# Shaping a nanobody against PqqA binding protein

Our target is a bacterial PqqA binding protein, and the chain we use may be just one domain of it. The site we will look at brings together strands, helices and the loops beside them.

Here is the target: MDRSTPIALARGVRLQWEPAQEARVLLYPEGMVQLNESAGEILALCDGRTLADLIDELSRRFPDADVADDVVEFLVDARSQGWVQWEEQGHEH

And here is the starting nanobody: QLQLVESGGGLVQAGGSMRLSCAASRNIGDSPMGWHRQAPGKQRELVAKIGRTSIDYADSVKGRFTISRDNTKNTVYLQMNSLKVEDTAVYYCAAEDKRLMAEYWGQGTQVTVSS

In silico complex, binder last:
């Protein structure tokens, strides 16, 4: 996964704040997912910015932690669940 | 994406019994699953939760409700006995995903206990 890769929520997936649960939720046609604070913060940064920018922002917020590997692992899992999308870099024509 | 579908709700007389089912659209292993309920004007509360090695109940339902799981059907059940009017609520199924730090929720099923 290239650091220059733009990361966004998948098509048909929305992120919003849900006051009744006091949490961010993902909404999609088949259901709803309530996120803990960390997952919600990561997904809120999936707005088309690059992976590098996303990691930089989280590192700024958590300067004593090495967040990069955990964030990449989270994003790979989130893609497998259909929450986020990105295009593979470097594939042939 | 994972879908949770509740079924089995409806109208029942006080003292009666009812069984709720929650089917997951794919295998989620031994991820914790549970039932929550929300009565009109109240906050949503945990009713019962089944994990890999533990089962927990709200005090108000202990001895009356039993949660169980059939992993071959990706389904969790809530057997509700000795129902009371105060058990009237929308019952929601939830499943945890620790890897993604998230919890999936179903749409809910209405249970109405009449006196």
């Amino acid at each position: 996964m290239d650091r220059s890769t733009p990361i966004a929520l998948a098509r048909g997936v929305r992120l919003q704040w849900e006051p009744a649960q006091e949490a961010r939720v993902l909404l999609y046609p088949e259901g709803m997912v309530q996120l803990n604070e960390s997952a919600g913060e990561i997904l809120a940064l999936c707005d088309g910015r690059t992976l590098a920018d996303l990691i930089d922002e989280l590192s700024r917020r958590f300067p004593d932690a090495d967040v990069a590997d955990d964030v990449v692992e989270f994003l790979v899992d989130a893609r497998s669940q259909g929450w986020v999308q990105w295009e593979e870099q470097g594939h042939e024509h | 994406q994972l879908q949770l579908v509740e079924s089995g709700g409806g109208l029942v007389q006080a003292g009666g019994s009812m069984r709720l089912s929650c089917a997951a659209s794919r295998n989620i292993g031994d991820s914790p699953m549970g039932w929550h309920r929300q009565a009109p004007g109240k906050q949503r509360e945990l009713v019962a939760k089944i994990g890999r090695t533990s089962i927990d109940y709200a005090d108000s339902v202990k001895g009356r409700f039993t949660i169980s799981r059939d992993n071959t059907k990706n389904t969790v059940y809530l057997q509700m006995n000795s129902l009371k009017v105060e058990d009237t609520a929308v019952y929601y199924c939830a499943a945890e995903d620790k890897r993604l730090m998230a919890e999936y929720w179903g749409q809910g099923t209405q249970v109405t206990v009449s006196s």

Residues are numbered sequentially along each chain, not by an antibody scheme. Every structure and effect we discuss comes from computation, with nothing measured at the bench.

At the outset, the binder's CDR3 and the framework just after it pair backbone to backbone with target M32, Q34 and N36, while CDR3 side chains reach toward target F74, Q81 and W83. Each variant is made from the best design so far, the current lead, and judged against it.

## D97→N

We begin in CDR3, where binder D97 has no lasting contact with the target. Turning the acid into an amide is predicted to improve binding, and this becomes the current lead. N97 only grazes target Q81, but binder Y104 gains packing against target Y28. Removing the charge may help the loop settle.

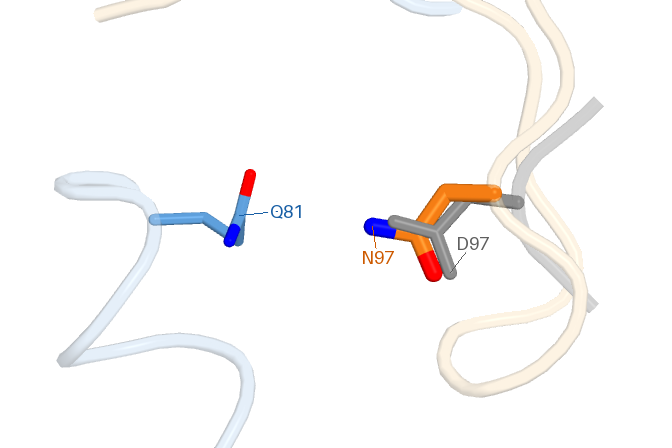
D97→N beside target Q81, with the old side chain gray, the new one orange and the target blue. Throughout, dashed lines are the polar contacts of just the one model drawn; only those that persist from model to model count as bonds in the text.

## A102→N

Further along CDR3, binder A102 rests its methyl group on target L35 and W83. With asparagine there, the modelled interaction gets much weaker, and no reliable pose emerges. A larger, polar group probably suits this snug, greasy spot poorly.

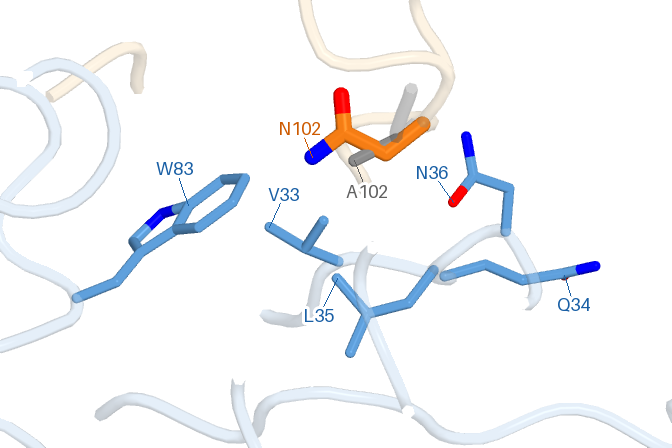
A102→N among target V33, Q34, L35, N36 and W83.

## M101→S/A102→H/E103→Y/Y104→G

Now we replace a stretch of CDR3. Binder M101 and E103 pair with the backbone of target N36 and Q34, while A102 and Y104 both lean on target W83. The variant scores far below the current lead and cannot be placed with confidence. Lost packing and crowding are both plausible, though we cannot separate the mutations.

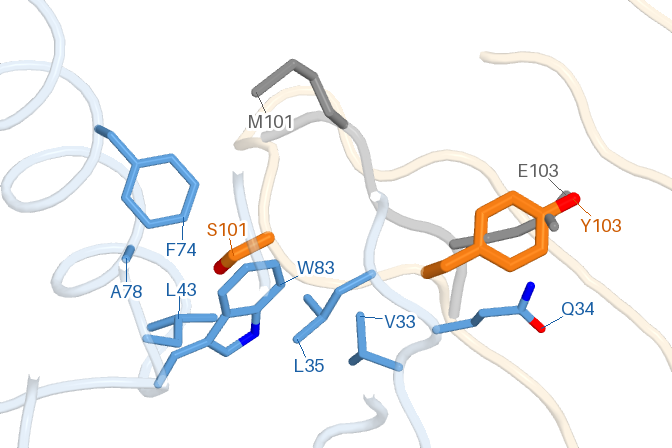
M101→S/E103→Y laid onto the earlier pose, near target Q34, L35, F74 and W83.

## Y104→N

Binder Y104 lies against target Y28, V33 and W83, and hydrogen bonds to Q81 and W83. We trade its ring for a small amide. By the model, this variant is more likely to bind, so we carry it forward. N104 has just a hydrogen bond to target Y28. Notice that the prediction improves while contacts disappear, so the contacts alone do not explain it.

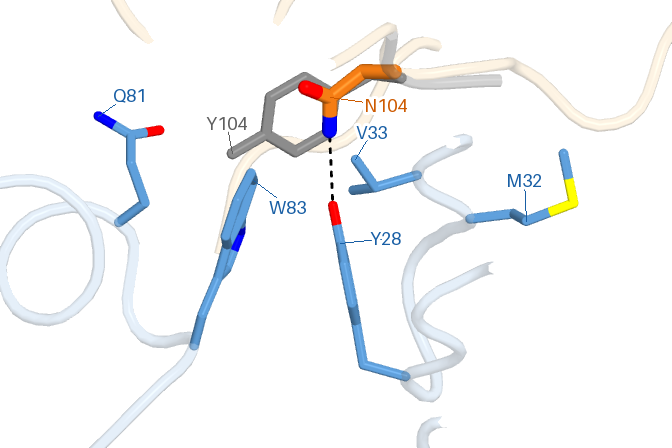
Y104→N with target Y28, M32, V33, Q81 and W83.

## M33→V/G51→S/R99→K/E103→T

Binder M33 in CDR1 and G51 in CDR2 have no steady partner on the target. In CDR3, R99 forms a salt bridge with target D77, and E103 pairs with the backbone of target Q34. The modelled interaction gets stronger, and all four mutations join the current lead.

V33 and S51 still make no steady contact, K99 merely brushes D77, and T103 keeps the backbone bond. Binder W105 gains a hydrogen bond to Q34, while binder R26 loses one to target Q81. Threonine's liking for strands may help, but no single mutation can take the credit.

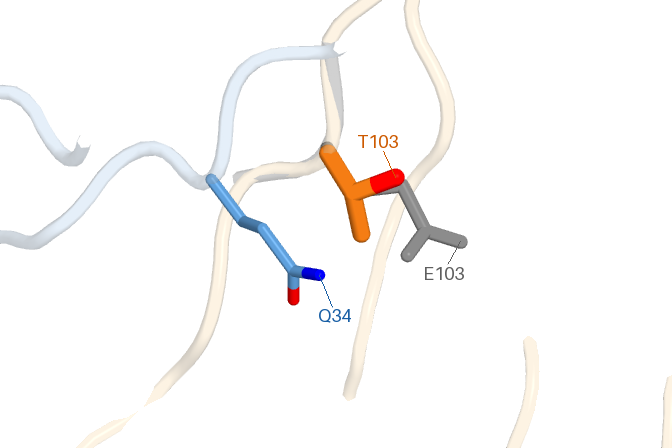
E103→T next to target Q34.

## L100→I/M101→Y/A102→S/N104→M

In the current lead's CDR3, L100 nestles among target F74, D77, A78, Q81 and W83, and M101 covers target N36, S38, A39 and F74. Binder A102 meets target L35 and W83, and N104 bonds to target Y28. Changing all four is predicted to impair binding severely. The pose becomes uncertain, perhaps because neighboring hydrophobic contacts are disturbed together.

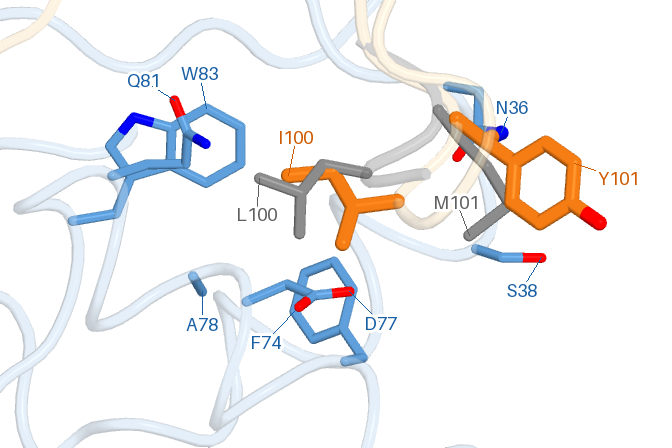
L100→I/M101→Y with target N36, S38, F74, Q81 and W83.

## L100→Y

What happens if we change binder L100 alone, putting tyrosine against target F74 and W83? The variant is far less likely to bind, by the model, which finds no convincing arrangement. Aromatic neighbors do not guarantee room for another ring, and this one may be too bulky.

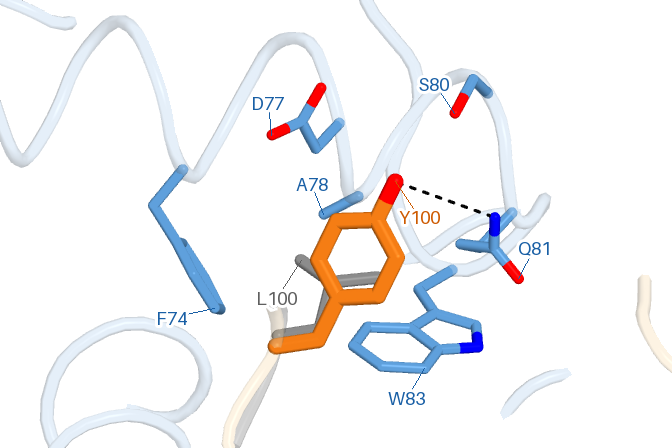
L100→Y among target F74, D77, A78, S80, Q81 and W83.

## T103→F

Binder T103 holds target Q34 through its backbone. Phenylalanine here scores far below the current lead. Yet the backbone bond survives, so the contacts give us no explanation. Possibly the large ring is hard to accommodate beside the paired strands.

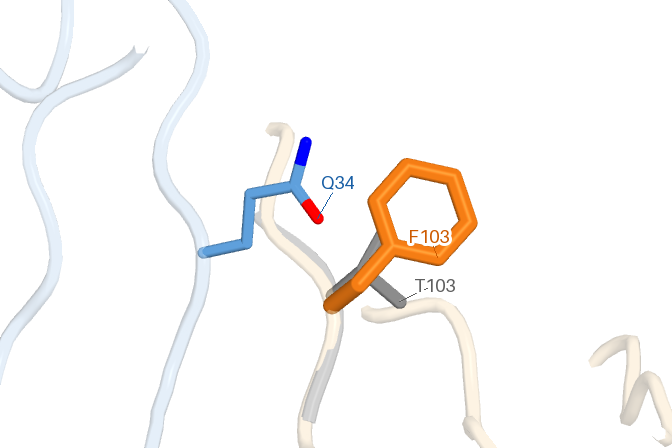
T103→F beside target Q34.

## K99→P/L100→S/M101→D/T103→W

Here binder K99 skims target D77, L100 and M101 both press on target F74, and T103 pairs with target Q34. With all four replaced, the modelled interaction gets far weaker, leaving no trustworthy pose. Polar groups in place of the two hydrophobic ones could be responsible, as could a loop constrained by proline or the bulk of tryptophan.

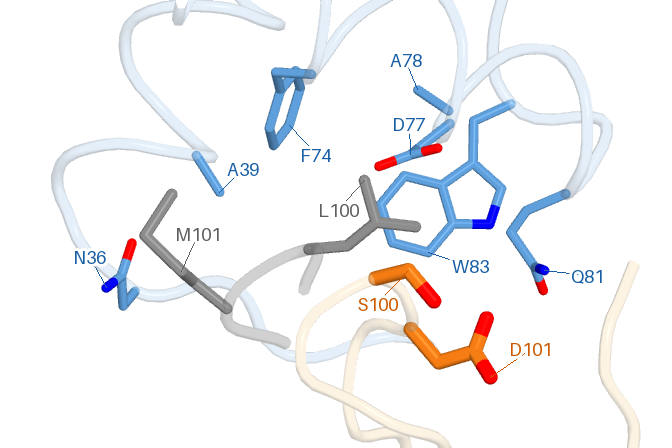
L100→S/M101→D laid onto the earlier pose, with target N36, A39, F74 and W83.

## A102→T

We return to binder A102, on target L35 and W83, and try threonine. This is predicted to impair binding greatly. T102 keeps both partners and adds target V33, while binder R26 and K99 pick up contacts too. But binder L100 loses target A78, and M101 loses target S38 and A39. The extra bulk seems to lever its neighbors out of place.

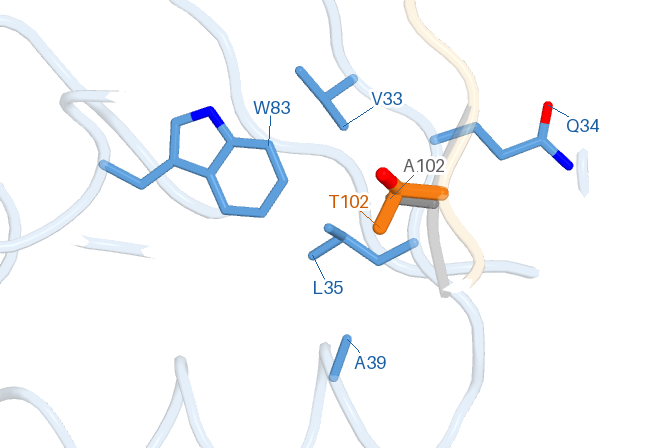
A102→T with target V33, Q34, L35, A39 and W83.

## N97→Y/L100→F/M101→H/T103→L

Binder N97 lightly touches target Q81, L100 and M101 lie on the target's helices, and T103 follows its strand. Three rings and a leucine in their place score far below the current lead, with no dependable pose. Overfilling the site is a reasonable guess, though we cannot assign it to one position.

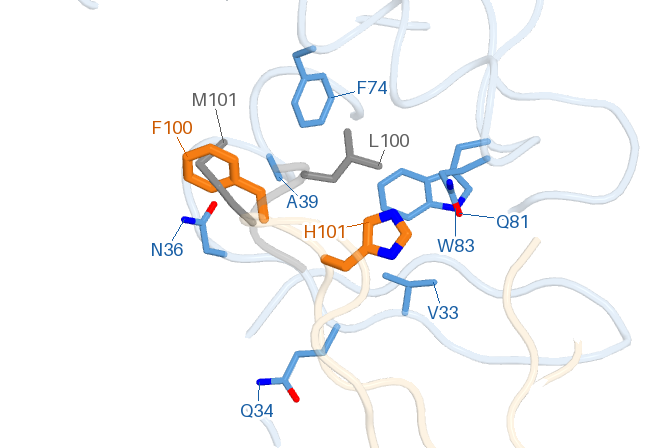
L100→F/M101→H laid onto the earlier pose, near target N36, A39, F74 and W83.

## L100→V

Next we shorten binder L100 to valine, keeping it hydrophobic in the hollow around target F74, A78 and W83. The modelled interaction becomes much weaker. V100 still meets target F74, D77, Q81 and W83, but no longer A78. Leucine's reach and shape appear to matter as well as its greasiness.

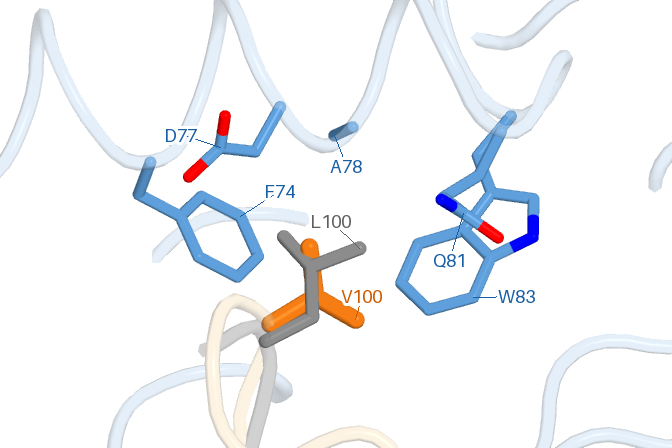
L100→V among target F74, D77, A78, Q81 and W83.

## K99→Y

Binder K99 makes only glancing contact with target D77. A tyrosine there leaves the nanobody much less likely to bind, by the model, and without a settled pose. Perhaps a flexible, positive side chain helps near this acid even without a steady salt bridge.

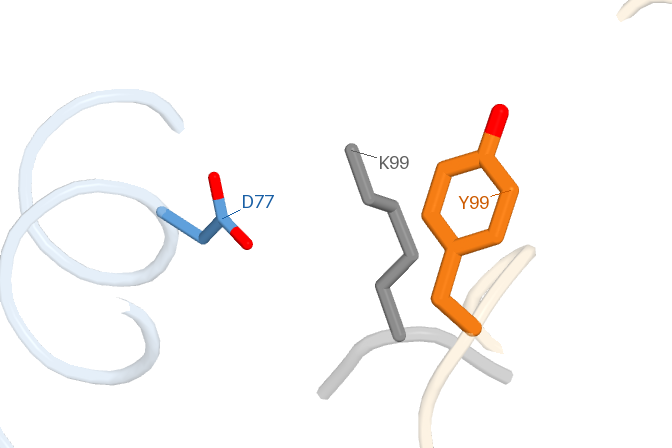
K99→Y laid onto the earlier pose, beside target D77.

## I28→L/A102→G/T103→S/N104→Y

Binder I28, in CDR1, has no regular target contact, while A102, T103 and N104 meet target W83, Q34 and Y28 respectively. Together, these mutations are predicted to impair binding sharply. We get no reliable structure to inspect, but glycine removes a packing methyl and loosens the backbone, which may contribute.

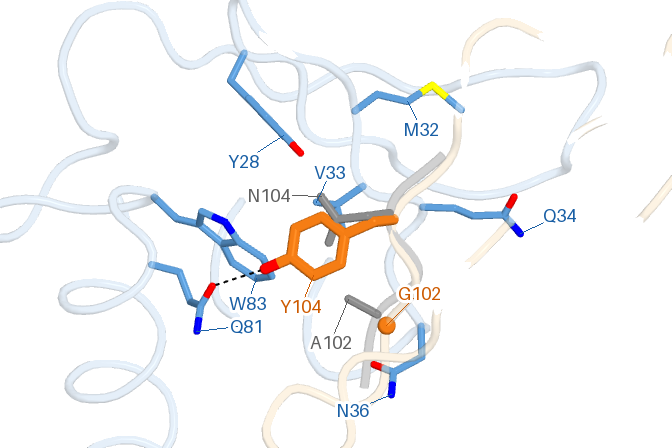
A102→G/N104→Y with target Y28, V33, Q34, Q81 and W83.

## R52→A/T53→E/S54→G/N104→Y

This variant changes three binder CDR2 residues that lack steady target contacts, along with N104, which bonds to target Y28. It scores far below the current lead. Y104 recovers its earlier contacts, and binder R26 again bonds to target Q81, but binder M101 comes away from target S38, A39 and F74. Tyrosine may shift how the loop sits, although the CDR2 mutations could matter too.

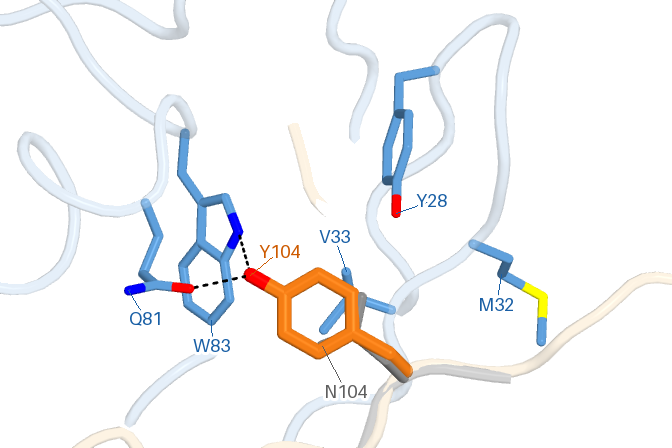
N104→Y among target Y28, M32, V33, Q81 and W83.

## L100→N

Asparagine has roughly leucine's outline, and now it takes the place of binder L100 against target F74, A78 and W83. The modelled interaction gets far weaker, and no clear pose is found. Burying an amide in this largely nonpolar hollow probably costs hydrogen bonds to water that the target cannot replace.

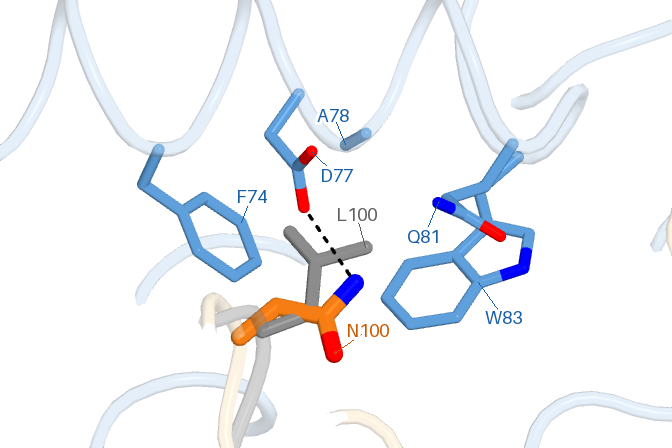
L100→N with target F74, D77, A78, Q81 and W83.

## I28→L/D30→N/T103→S/N104→Y

In the binder's CDR1, I28 and D30 have no lasting hold on the target; in its CDR3, T103 and N104 bond to target Q34 and Y28. By the model, this variant is less likely to bind.

S103 keeps the backbone pairing and Y104 regains its old partners. Binder R26 bonds to target Q81 and binder R44 to target Q21 and Q34, while binder W105 loses its bond to Q34 and Q1 its packing on target G82. Again, added contacts need not mean a better prediction. The related variant with A102→G in place of D30→N fares worse still, which suggests that alanine's methyl matters.

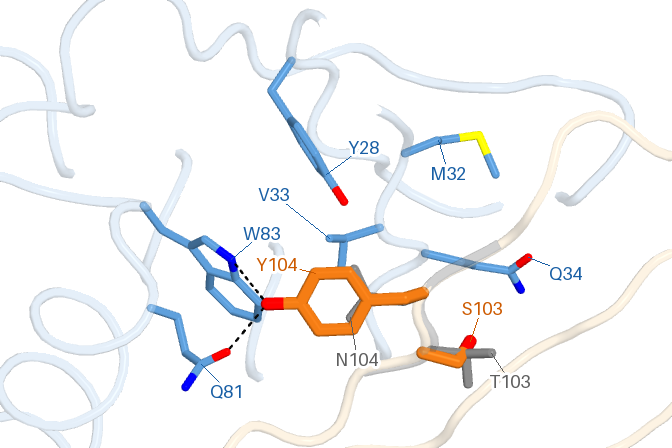
T103→S/N104→Y with target Y28, V33, Q34, Q81 and W83.

## N97→D/K99→R/T103→D/N104→Y

Binder N97 and K99 brush target Q81 and D77, and N104 bonds to target Y28. All three revert to their starting residues, while T103, opposite target Q34, becomes aspartate. The result scores far below the current lead, with no credible pose. Aspartate's poor fit to strands may compound the undoing of earlier gains.

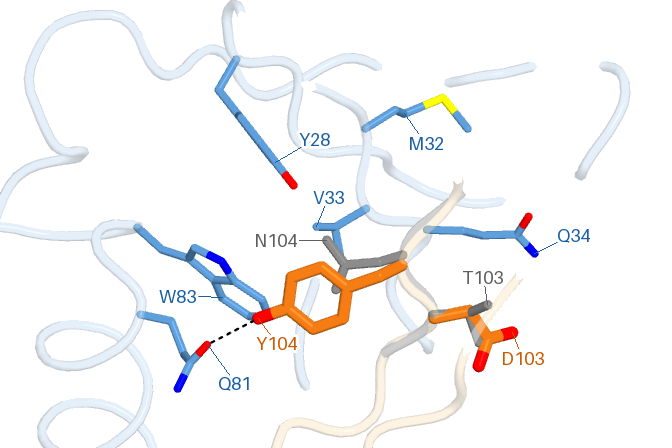
T103→D/N104→Y near target Y28, M32, Q34, Q81 and W83.

## R52→E

Binder R52, in CDR2, makes no persistent contact with the target, and here we reverse its charge. The modelled interaction is essentially unchanged, so we keep the current lead. E52 finds no partner either, which likely explains the indifference.

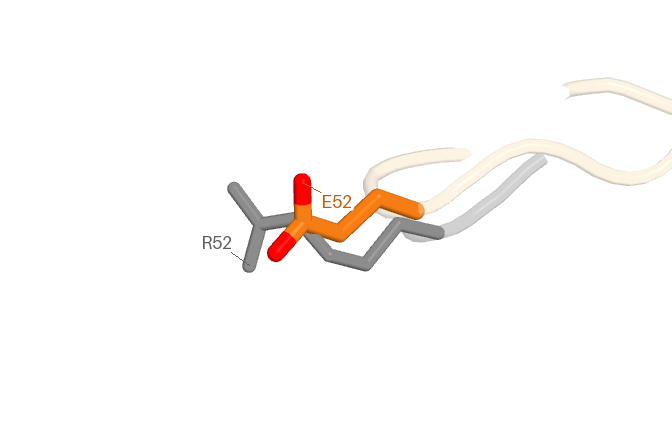
R52→E, with no target residue near enough to draw.

## D97→N/Y104→N/M33→V/G51→S/R99→K/E103→T

These six mutations make up our best design. It scores far above the starting nanobody, and its interface is predicted with confidence.

Here is its sequence: QLQLVESGGGLVQAGGSMRLSCAASRNIGDSPVGWHRQAPGKQRELVAKISRTSIDYADSVKGRFTISRDNTKNTVYLQMNSLKVEDTAVYYCAAENKKLMATNWGQGTQVTVSS

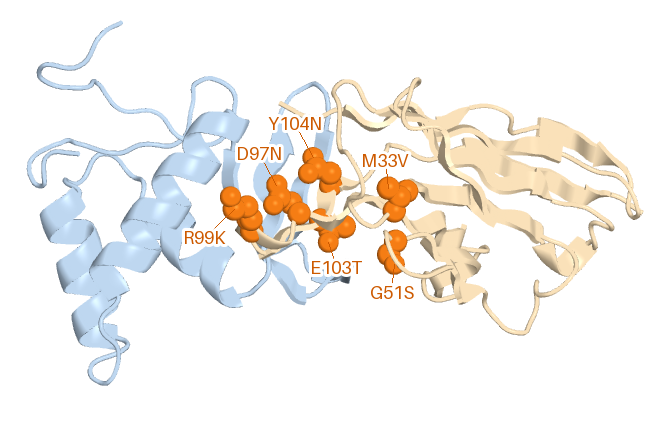
The whole final complex, with the target pale blue, the binder pale orange and side chains that differ from the start as orange spheres.

So what does this target want? The predictions favor a CDR3 that pairs with the target's backbone and sets closely fitted hydrophobic side chains beside it. Binder M101, T103 and W105 supply the pairing with target N36, Q34 and M32, while the binder's first three residues add contacts at target Y28, E30 and G82.

The clearest preferences are leucine at binder position 100, reaching target F74, A78 and W83, and alanine at 102, on target L35 and W83. Methionine at 101 packs broadly, though it is never changed alone. Elsewhere on the binder, the predictions favor asparagine at 97 and 104, and are consistent with a positive residue at 99 and threonine at 103.

By the model, we should avoid rings at 99, 100 and 103, a shorter or polar residue at 100, and extra bulk at 102. Above all, the predictions favor keeping binder L100 and M101 seated over collecting new contacts around them.